Fitting a helical minibinder to a bacterial ATP-dependent zinc protease

A protein surface that mixes positive, negative and nonpolar groups poses a problem of placement: a partner must make up for the water it strips from each charge while also covering the oily patches. The target here, a bacterial ATP-dependent zinc protease, presents such a site across its strands and loops to a 72-residue minibinder. All structures and effects of substitutions below are inferred from computed predictions, not measured.

Target sequence: MARRKKTPTPIGWREWIVLPDLCPTPIKVKVDTGARTSALHAFRLRVNDNGGQPYATFEIHPHQRSREDSVRVRADVIGYKRVRSSNGKAERRPVIVTTARMGDREWPIEVTLTRRQEMGYRMLLGRSAMRQAFTVNPGRSFLLGVPSEIEP

Starting binder sequence: NKKLRLFNRRAKKVRKAVAVIRKGLRKFFRKAKRAAKGKGSKKAQRRVLYNRLMALNRLDDMEDYLIEQLKQ

In silico complex, binder last:
């Protein structure tokens, strides 16, 4: 009702995000205002699209330089998106919807699944996921803090 | 070109040194996790998870900072 009229929450150019339906471990997400749709690095990505409900299976590796805490997950594929990565290559990426949690907000986001890392991060947060909820301070990091589950 | 090759050689040394430290930190936190589990304390377990997340993130940032300094 009135919640979307509130002053946007400041976030840094990167934050901790949790995808509670997929991975319980926080992921460093980089804000990418140059992209409409968010992107998630999907390891060992497999897509099944045989006439029933399409789905993908893949691994999420939440840590930037480690395989620790990785999980294998399944998610319905709601569509495909052709995207050009930062190295200029075009690819057709499956799109999923999943719950995102950053700070005290929890909401659904569309996420493209990519077979490779984008800009050195596991996940990029695109404009559609941010819309009117956030403003971005490019000089700050982690303004929303860590998820409450691991806060000391 | 000589500049790029020198940068790449130096960056490789930085990444290798940081990788050794990362391995040591992971070993340390595995021990801390076992100890916290042995105590049966949820507070101690949360503290270990928090400290691990912060330490590994700070190490990642240190690595990035050092690589950036090589660009002058």

In the starting complex, binder helix 2 lies across target W16 and reaches the target's basic R14, K28 and R65 and acidic E68 and D69. Helix 1 meets the target loop that carries R65 and E68. Each design is made from, and compared with, the best sequence so far, called the template.

The first design, R22E, is a far poorer predicted binder than the starting sequence. Binder R22, in helix 1, rests against target R65 despite their shared positive charge, so a glutamate might seem the natural partner. Yet the variant cannot be placed reliably on the target, and the contacts leave the loss unexplained.

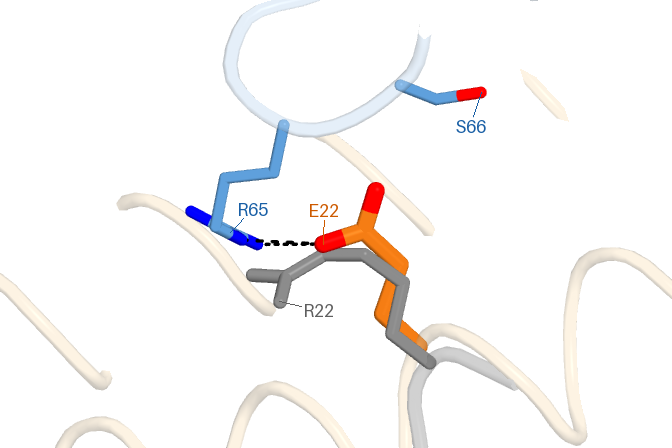
Binder substitution R22E near target R65 and S66, with the old side chain gray, the new one orange and target residues blue. These views use one predicted model apiece and draw its polar contacts as dashes; some don't hold up in repeat predictions, and the text doesn't count them.

D64E, in helix 2, is predicted to weaken binding. Binder D64 forms a salt bridge, a close pairing of opposite charges, with target R65, whereas the variant has no dependable modelled arrangement. Glutamate keeps the charge and adds a methylene group, which suggests that reach matters here as well as charge.

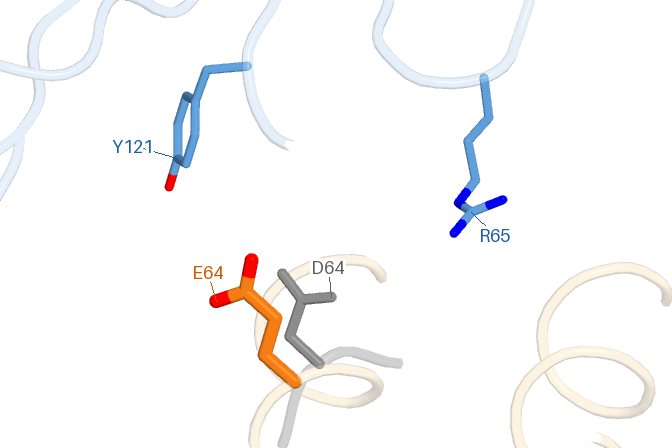
Binder substitution D64E, with target R65 and Y121.

L53W+D61Q underperforms badly in silico. In helix 2 of the template, L53 nestles against target W16, P26 and I150, while D61 pairs with target R14. No trustworthy complex emerges for the variant. Tryptophan may crowd the nonpolar patch and glutamine gives up a charge, but their effects cannot be separated.

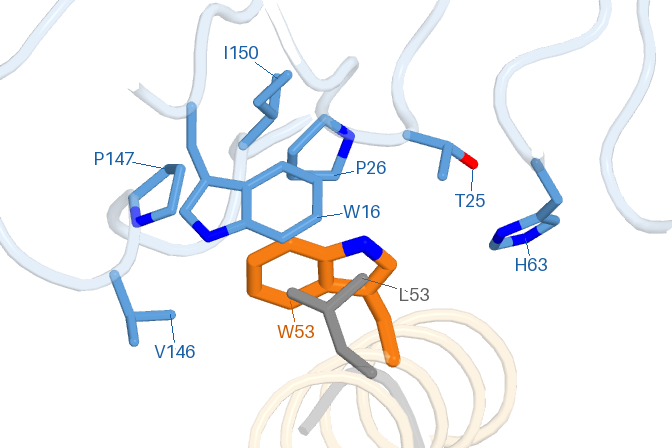
Binder substitution L53W among target residues including W16, P26 and I150.

R52K, also in helix 2, is predicted to strengthen binding greatly. The arginine hydrogen-bonds to target H63 and forms salt bridges with target E68 and D69; lysine keeps the bridges and drops the hydrogen bond. Binder L56 now settles against target H63, and binder N57 gains a hydrogen bond to target R14. The slimmer side chain may let the helix seat more closely. This design becomes the template.

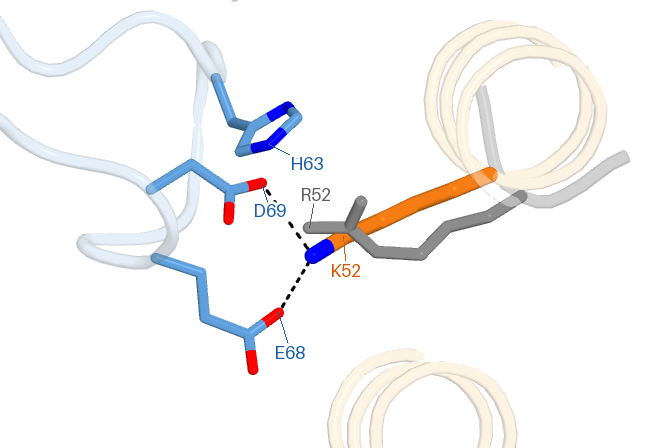
Binder substitution R52K beside target H63, E68 and D69.

With R30N, in helix 1, predicted binding is essentially unchanged. The template's R30 forms a salt bridge with target E68, which the shorter, neutral asparagine only grazes. That bridge therefore appears dispensable, but removing it brings no advantage, and R30 stays.

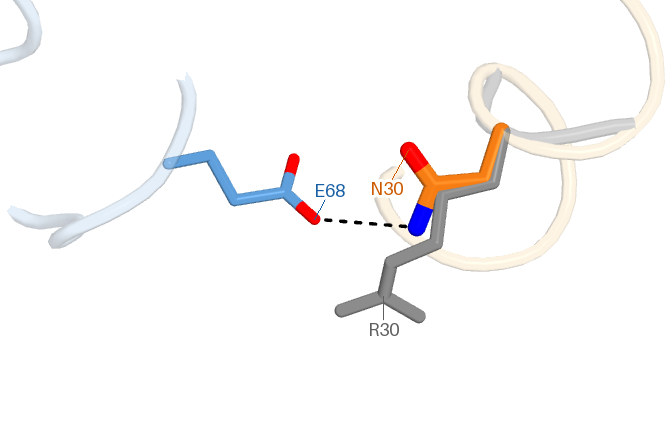
Binder substitution R30N and target E68.

R46I makes a much poorer predicted binder. Binder R46, in helix 2, lies along target E149 and I150, and with isoleucine the binder's position becomes uncertain. A long, flexible, positive side chain plausibly suits this partly acidic loop better than a short, branched hydrocarbon does.

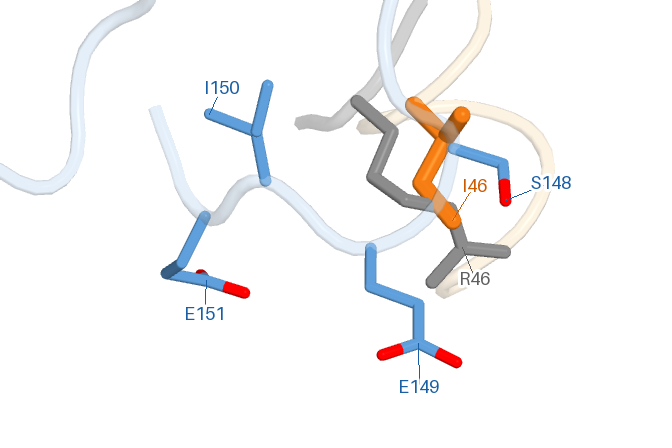
Binder substitution R46I next to target S148, E149, I150 and E151.

The pair R26S+D61Y is predicted to diminish binding sharply. In the template, R26 of helix 1 leans on target E68 and D61 bridges to target R14. The variant yields no reliable complex to inspect. Serine may be too short to reach the loop, and tyrosine cannot supply a negative charge; either could account for the loss.

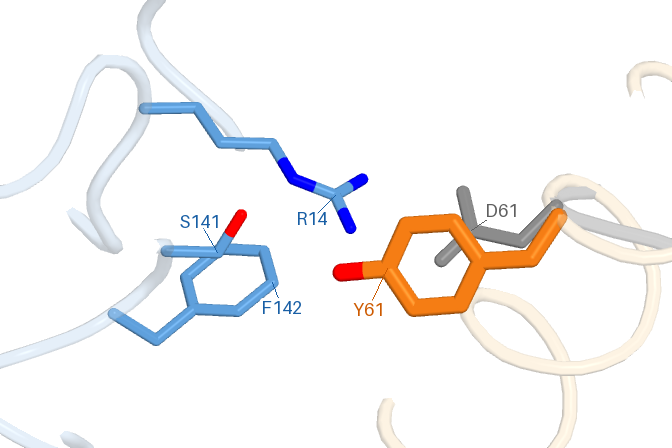
Binder substitution D61Y, with the variant overlaid on the earlier design's pose, near target R14, S141 and F142.

D64N underperforms the template by a wide margin in silico. Asparagine is about the size of aspartate but neutral, and the salt bridge to target R65 gives way to no lasting contact. Binder D60 also loses its backbone hydrogen bond and packing with R65, and binder L56 leaves target H63. Together with D64E, this suggests that the position needs both the charge and the length of aspartate.

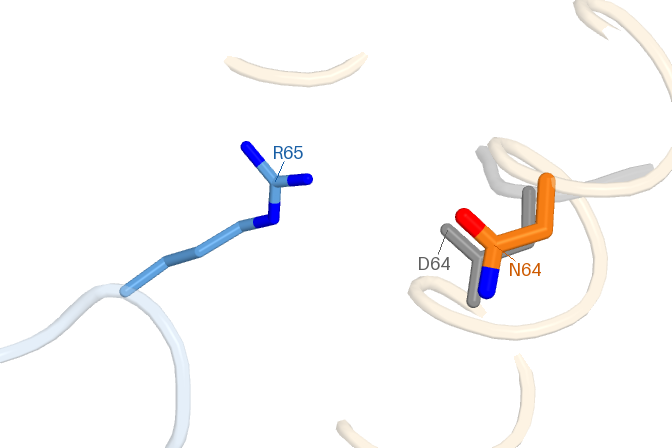
Binder substitution D64N and target R65.

N8K+R26H, both in helix 1, gives a better predicted binder. Position 8 makes no persistent contact with the target before or after. Where binder R26 lay against target E68 alone, histidine fits against target H63, S66 and E68 and hydrogen-bonds to S66. Elsewhere, binder E63 gains packing on target R65 as binder D60 loses it, and binder K52 gives up its bridge to E68. The ring's broader fit is the likelier cause, although N8K is never tested apart. Both substitutions enter the template.

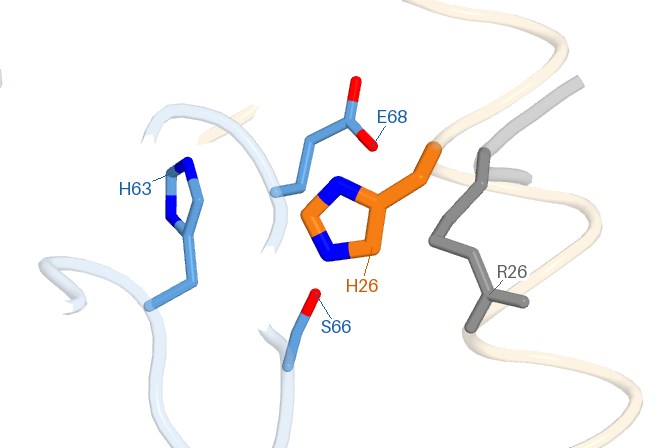
Binder substitution R26H with target H63, S66 and E68.

L53S is predicted to weaken binding severely. The template's leucine covers target W16 and P26, while serine touches W16 and V146 but not P26. Packing on target R65 also shifts from binder E63 back to D60. A small hydroxyl-bearing side chain probably buries too little of this nonpolar patch.

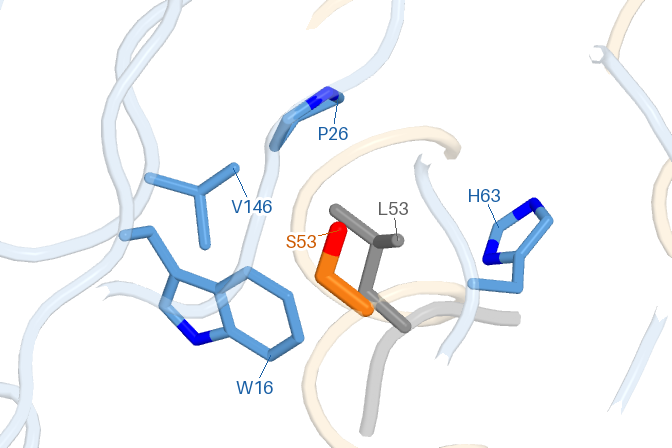
Binder substitution L53S amid target W16, P26, H63 and V146.

In silico, K52Y falls far short of the template. Tyrosine lies against target H63 but forfeits the lysine's salt bridge to target D69. Binder K33 picks up a bridge to D69, evidently without compensating, and binder E63 no longer packs against target R65. Of arginine, lysine and tyrosine, the predictions favor the one that is both positive and slender.

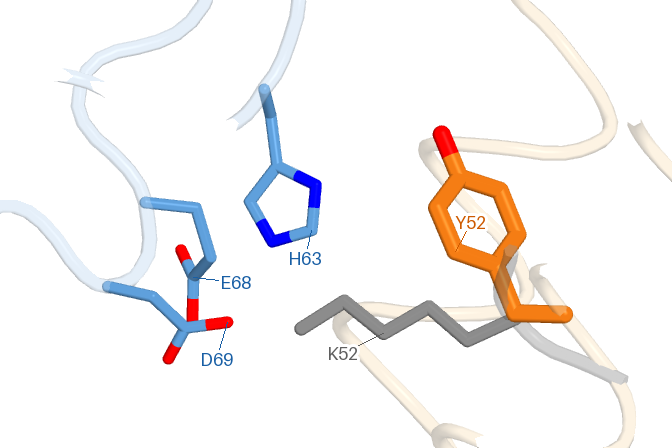
Binder substitution K52Y near target H63, E68 and D69.

R22T+D64S is a poorer predicted binder. Threonine only brushes target Q64, R65 and S66, where arginine rested on R65, and serine abandons the aspartate's salt bridge to R65. Binder D60 gains contact with target Q64 but loses its backbone hydrogen bond to R65. Binder H26 also loses its hydrogen bond to S66, and binder N57 its packing on target K28. The hold on the loop seems to slacken, through either substitution or both.

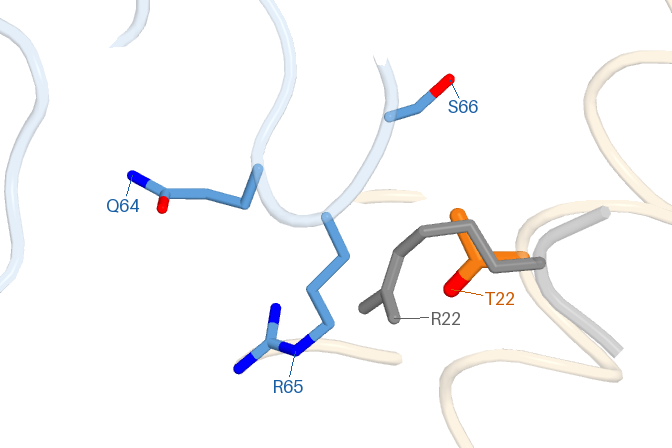
Binder substitution R22T alongside target Q64, R65 and S66.

K33G+D61E is predicted to diminish binding greatly. Binder position 33 has no stable target contact in either form, and E61 preserves the salt bridge to target R14. However, the hydrogen bond from binder N57 to R14 disappears, as does the backbone hydrogen bond between binder D60 and target R65. The longer acid may disturb this network, or glycine may destabilize helix 1.

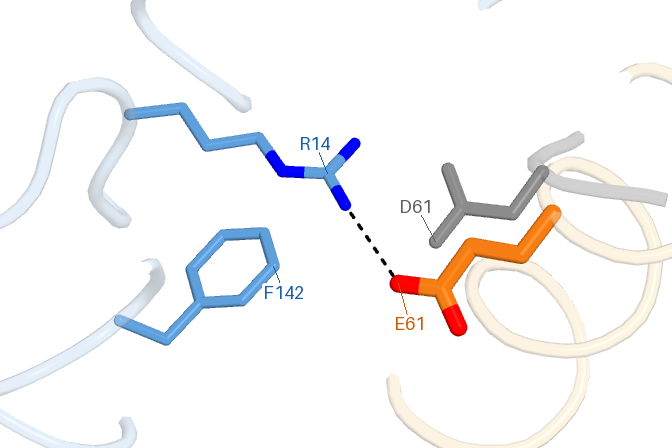
Binder substitution D61E with target R14 and F142.

H26F+K33E performs on a par with the template in silico. Phenylalanine covers target H63, S66 and E68 as histidine does, without the hydrogen bond to S66, and binder position 33 still has no regular partner. This suggests that a ring at position 26 counts for more than the hydrogen bond. Neither substitution is carried forward.

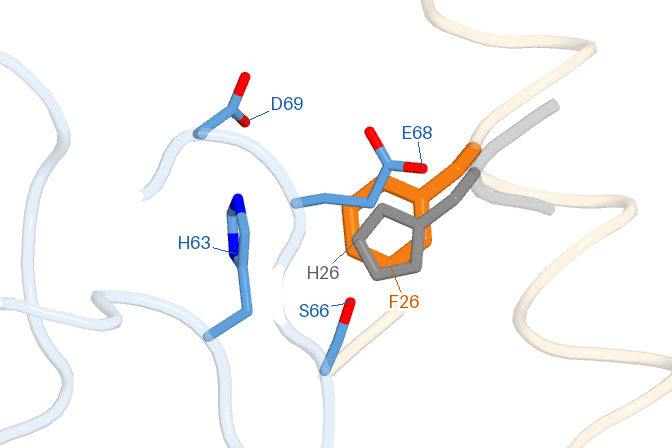
Binder substitution H26F beside target H63, S66, E68 and D69.

M62F leaves predicted binding about where it was. Neither methionine nor phenylalanine at this helix 2 position engages the target consistently, which probably explains the tolerance. The template keeps M62.

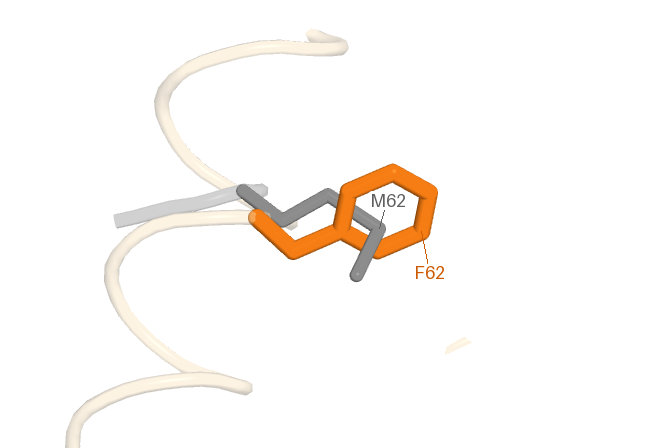
Binder substitution M62F, with no target residue near enough to draw.

L49R+N57S, in helix 2, is a far poorer predicted binder. Binder L49 contacts target E149, whereas arginine hydrogen-bonds to that residue's backbone and lies against target I150. Binder N57 hydrogen-bonds to target R14 and K28 and fits against W16, K28 and F142; serine retains only the W16 contact and the K28 hydrogen bond. Packing on target R65 passes from binder E63 to D60. The thinner network at position 57 is a plausible cause, though L49R may share the blame.

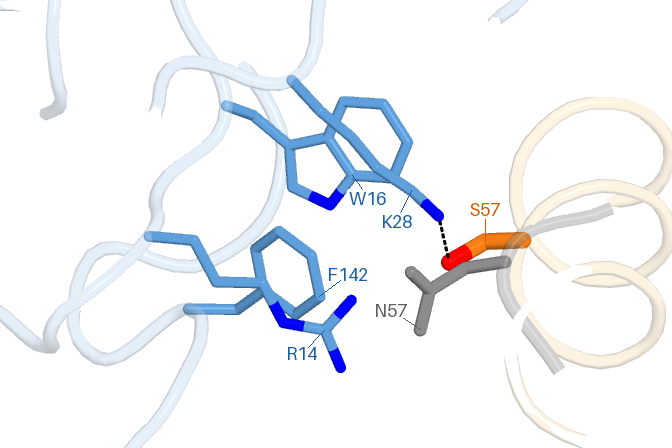
Binder substitution N57S among target R14, W16, K28 and F142.

H26K+K33E underperforms in silico. Lysine keeps the contact with target E68 but loses those with H63 and S66, and binder E33 now sits near the like-charged target D69. Binder K52 regains its bridge to E68, and binder D60 replaces E63 in packing on target R65. Because K33E is tolerated alongside F26, the comparison points to the loss of the ring, perhaps compounded by repulsion from D69.

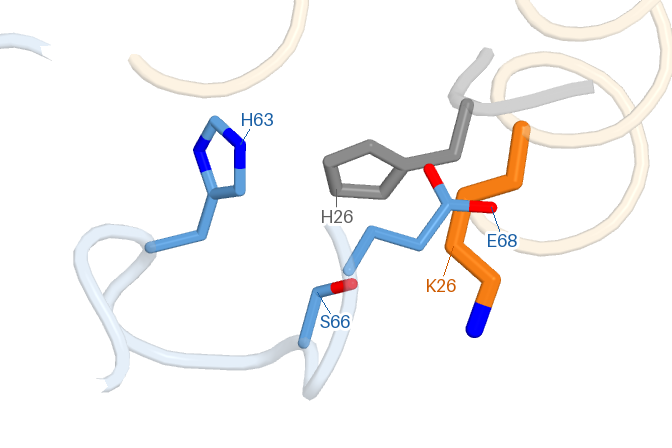
Binder substitution H26K near target H63, S66 and E68.

Q45N, in helix 2, makes no appreciable difference to predicted binding. Neither amide holds a lasting contact with the target. Binder D60 gains packing on target Q64 and binder N57 loses it on target K28, with no evident net effect, so the template stands.

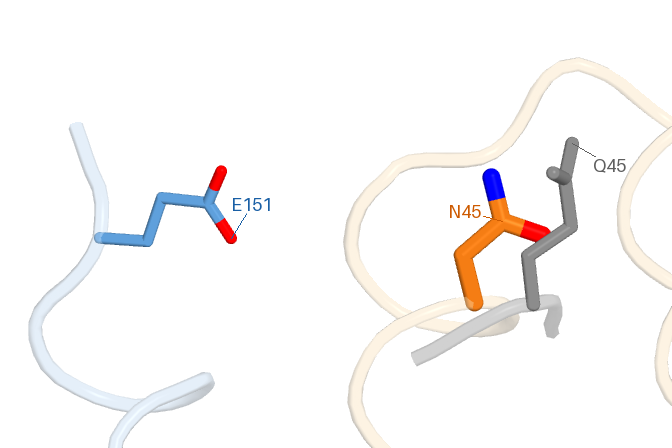
Binder substitution Q45N and target E151.

The best design overall is N8K+R26H+R52K, a far better predicted binder than the starting sequence, with a confidently modelled interface.

Final binder sequence: NKKLRLFKRRAKKVRKAVAVIRKGLHKFFRKAKRAAKGKGSKKAQRRVLYNKLMALNRLDDMEDYLIEQLKQ

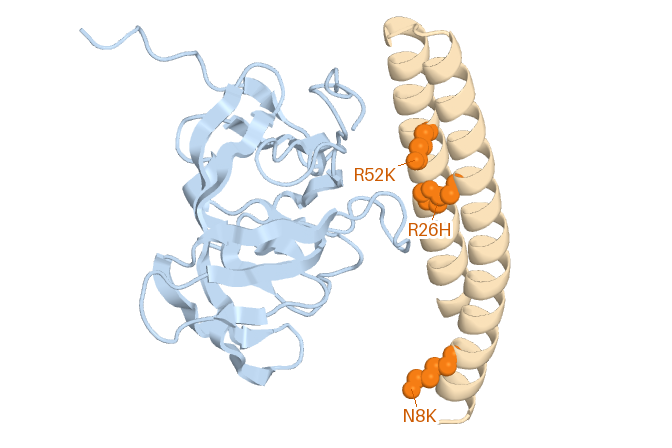
The whole final complex, with the target pale blue, the binder pale orange and side chains that differ from the start as orange spheres.

Against this target, the predictions favor a helix 2 with a nonpolar center and precisely sized polar neighbors. Binder L53 and M54 cover target W16, and L53 also reaches target P26. Binder N57 links target R14 and K28, while binder D60, D61, E63 and D64 answer the basic set of target R14, K28 and R65. Single substitutions support leucine over serine at 53, aspartate at 64, lysine at 52 opposite target D69, and arginine at 22 and 46. The case for N57 and D61 rests on their contacts and on paired substitutions.

On helix 1, the predictions favor a ring at position 26, either histidine or phenylalanine, against target H63, S66 and E68. Binder positions 30, 45 and 62 tolerate the substitutions tried. The changes to avoid are a small polar residue at 53, a bulky or neutral one at 52, a longer or uncharged one at 64, and isoleucine at 46. An acid at 22 is disfavored too, however inviting the neighboring positive charge on the target may look.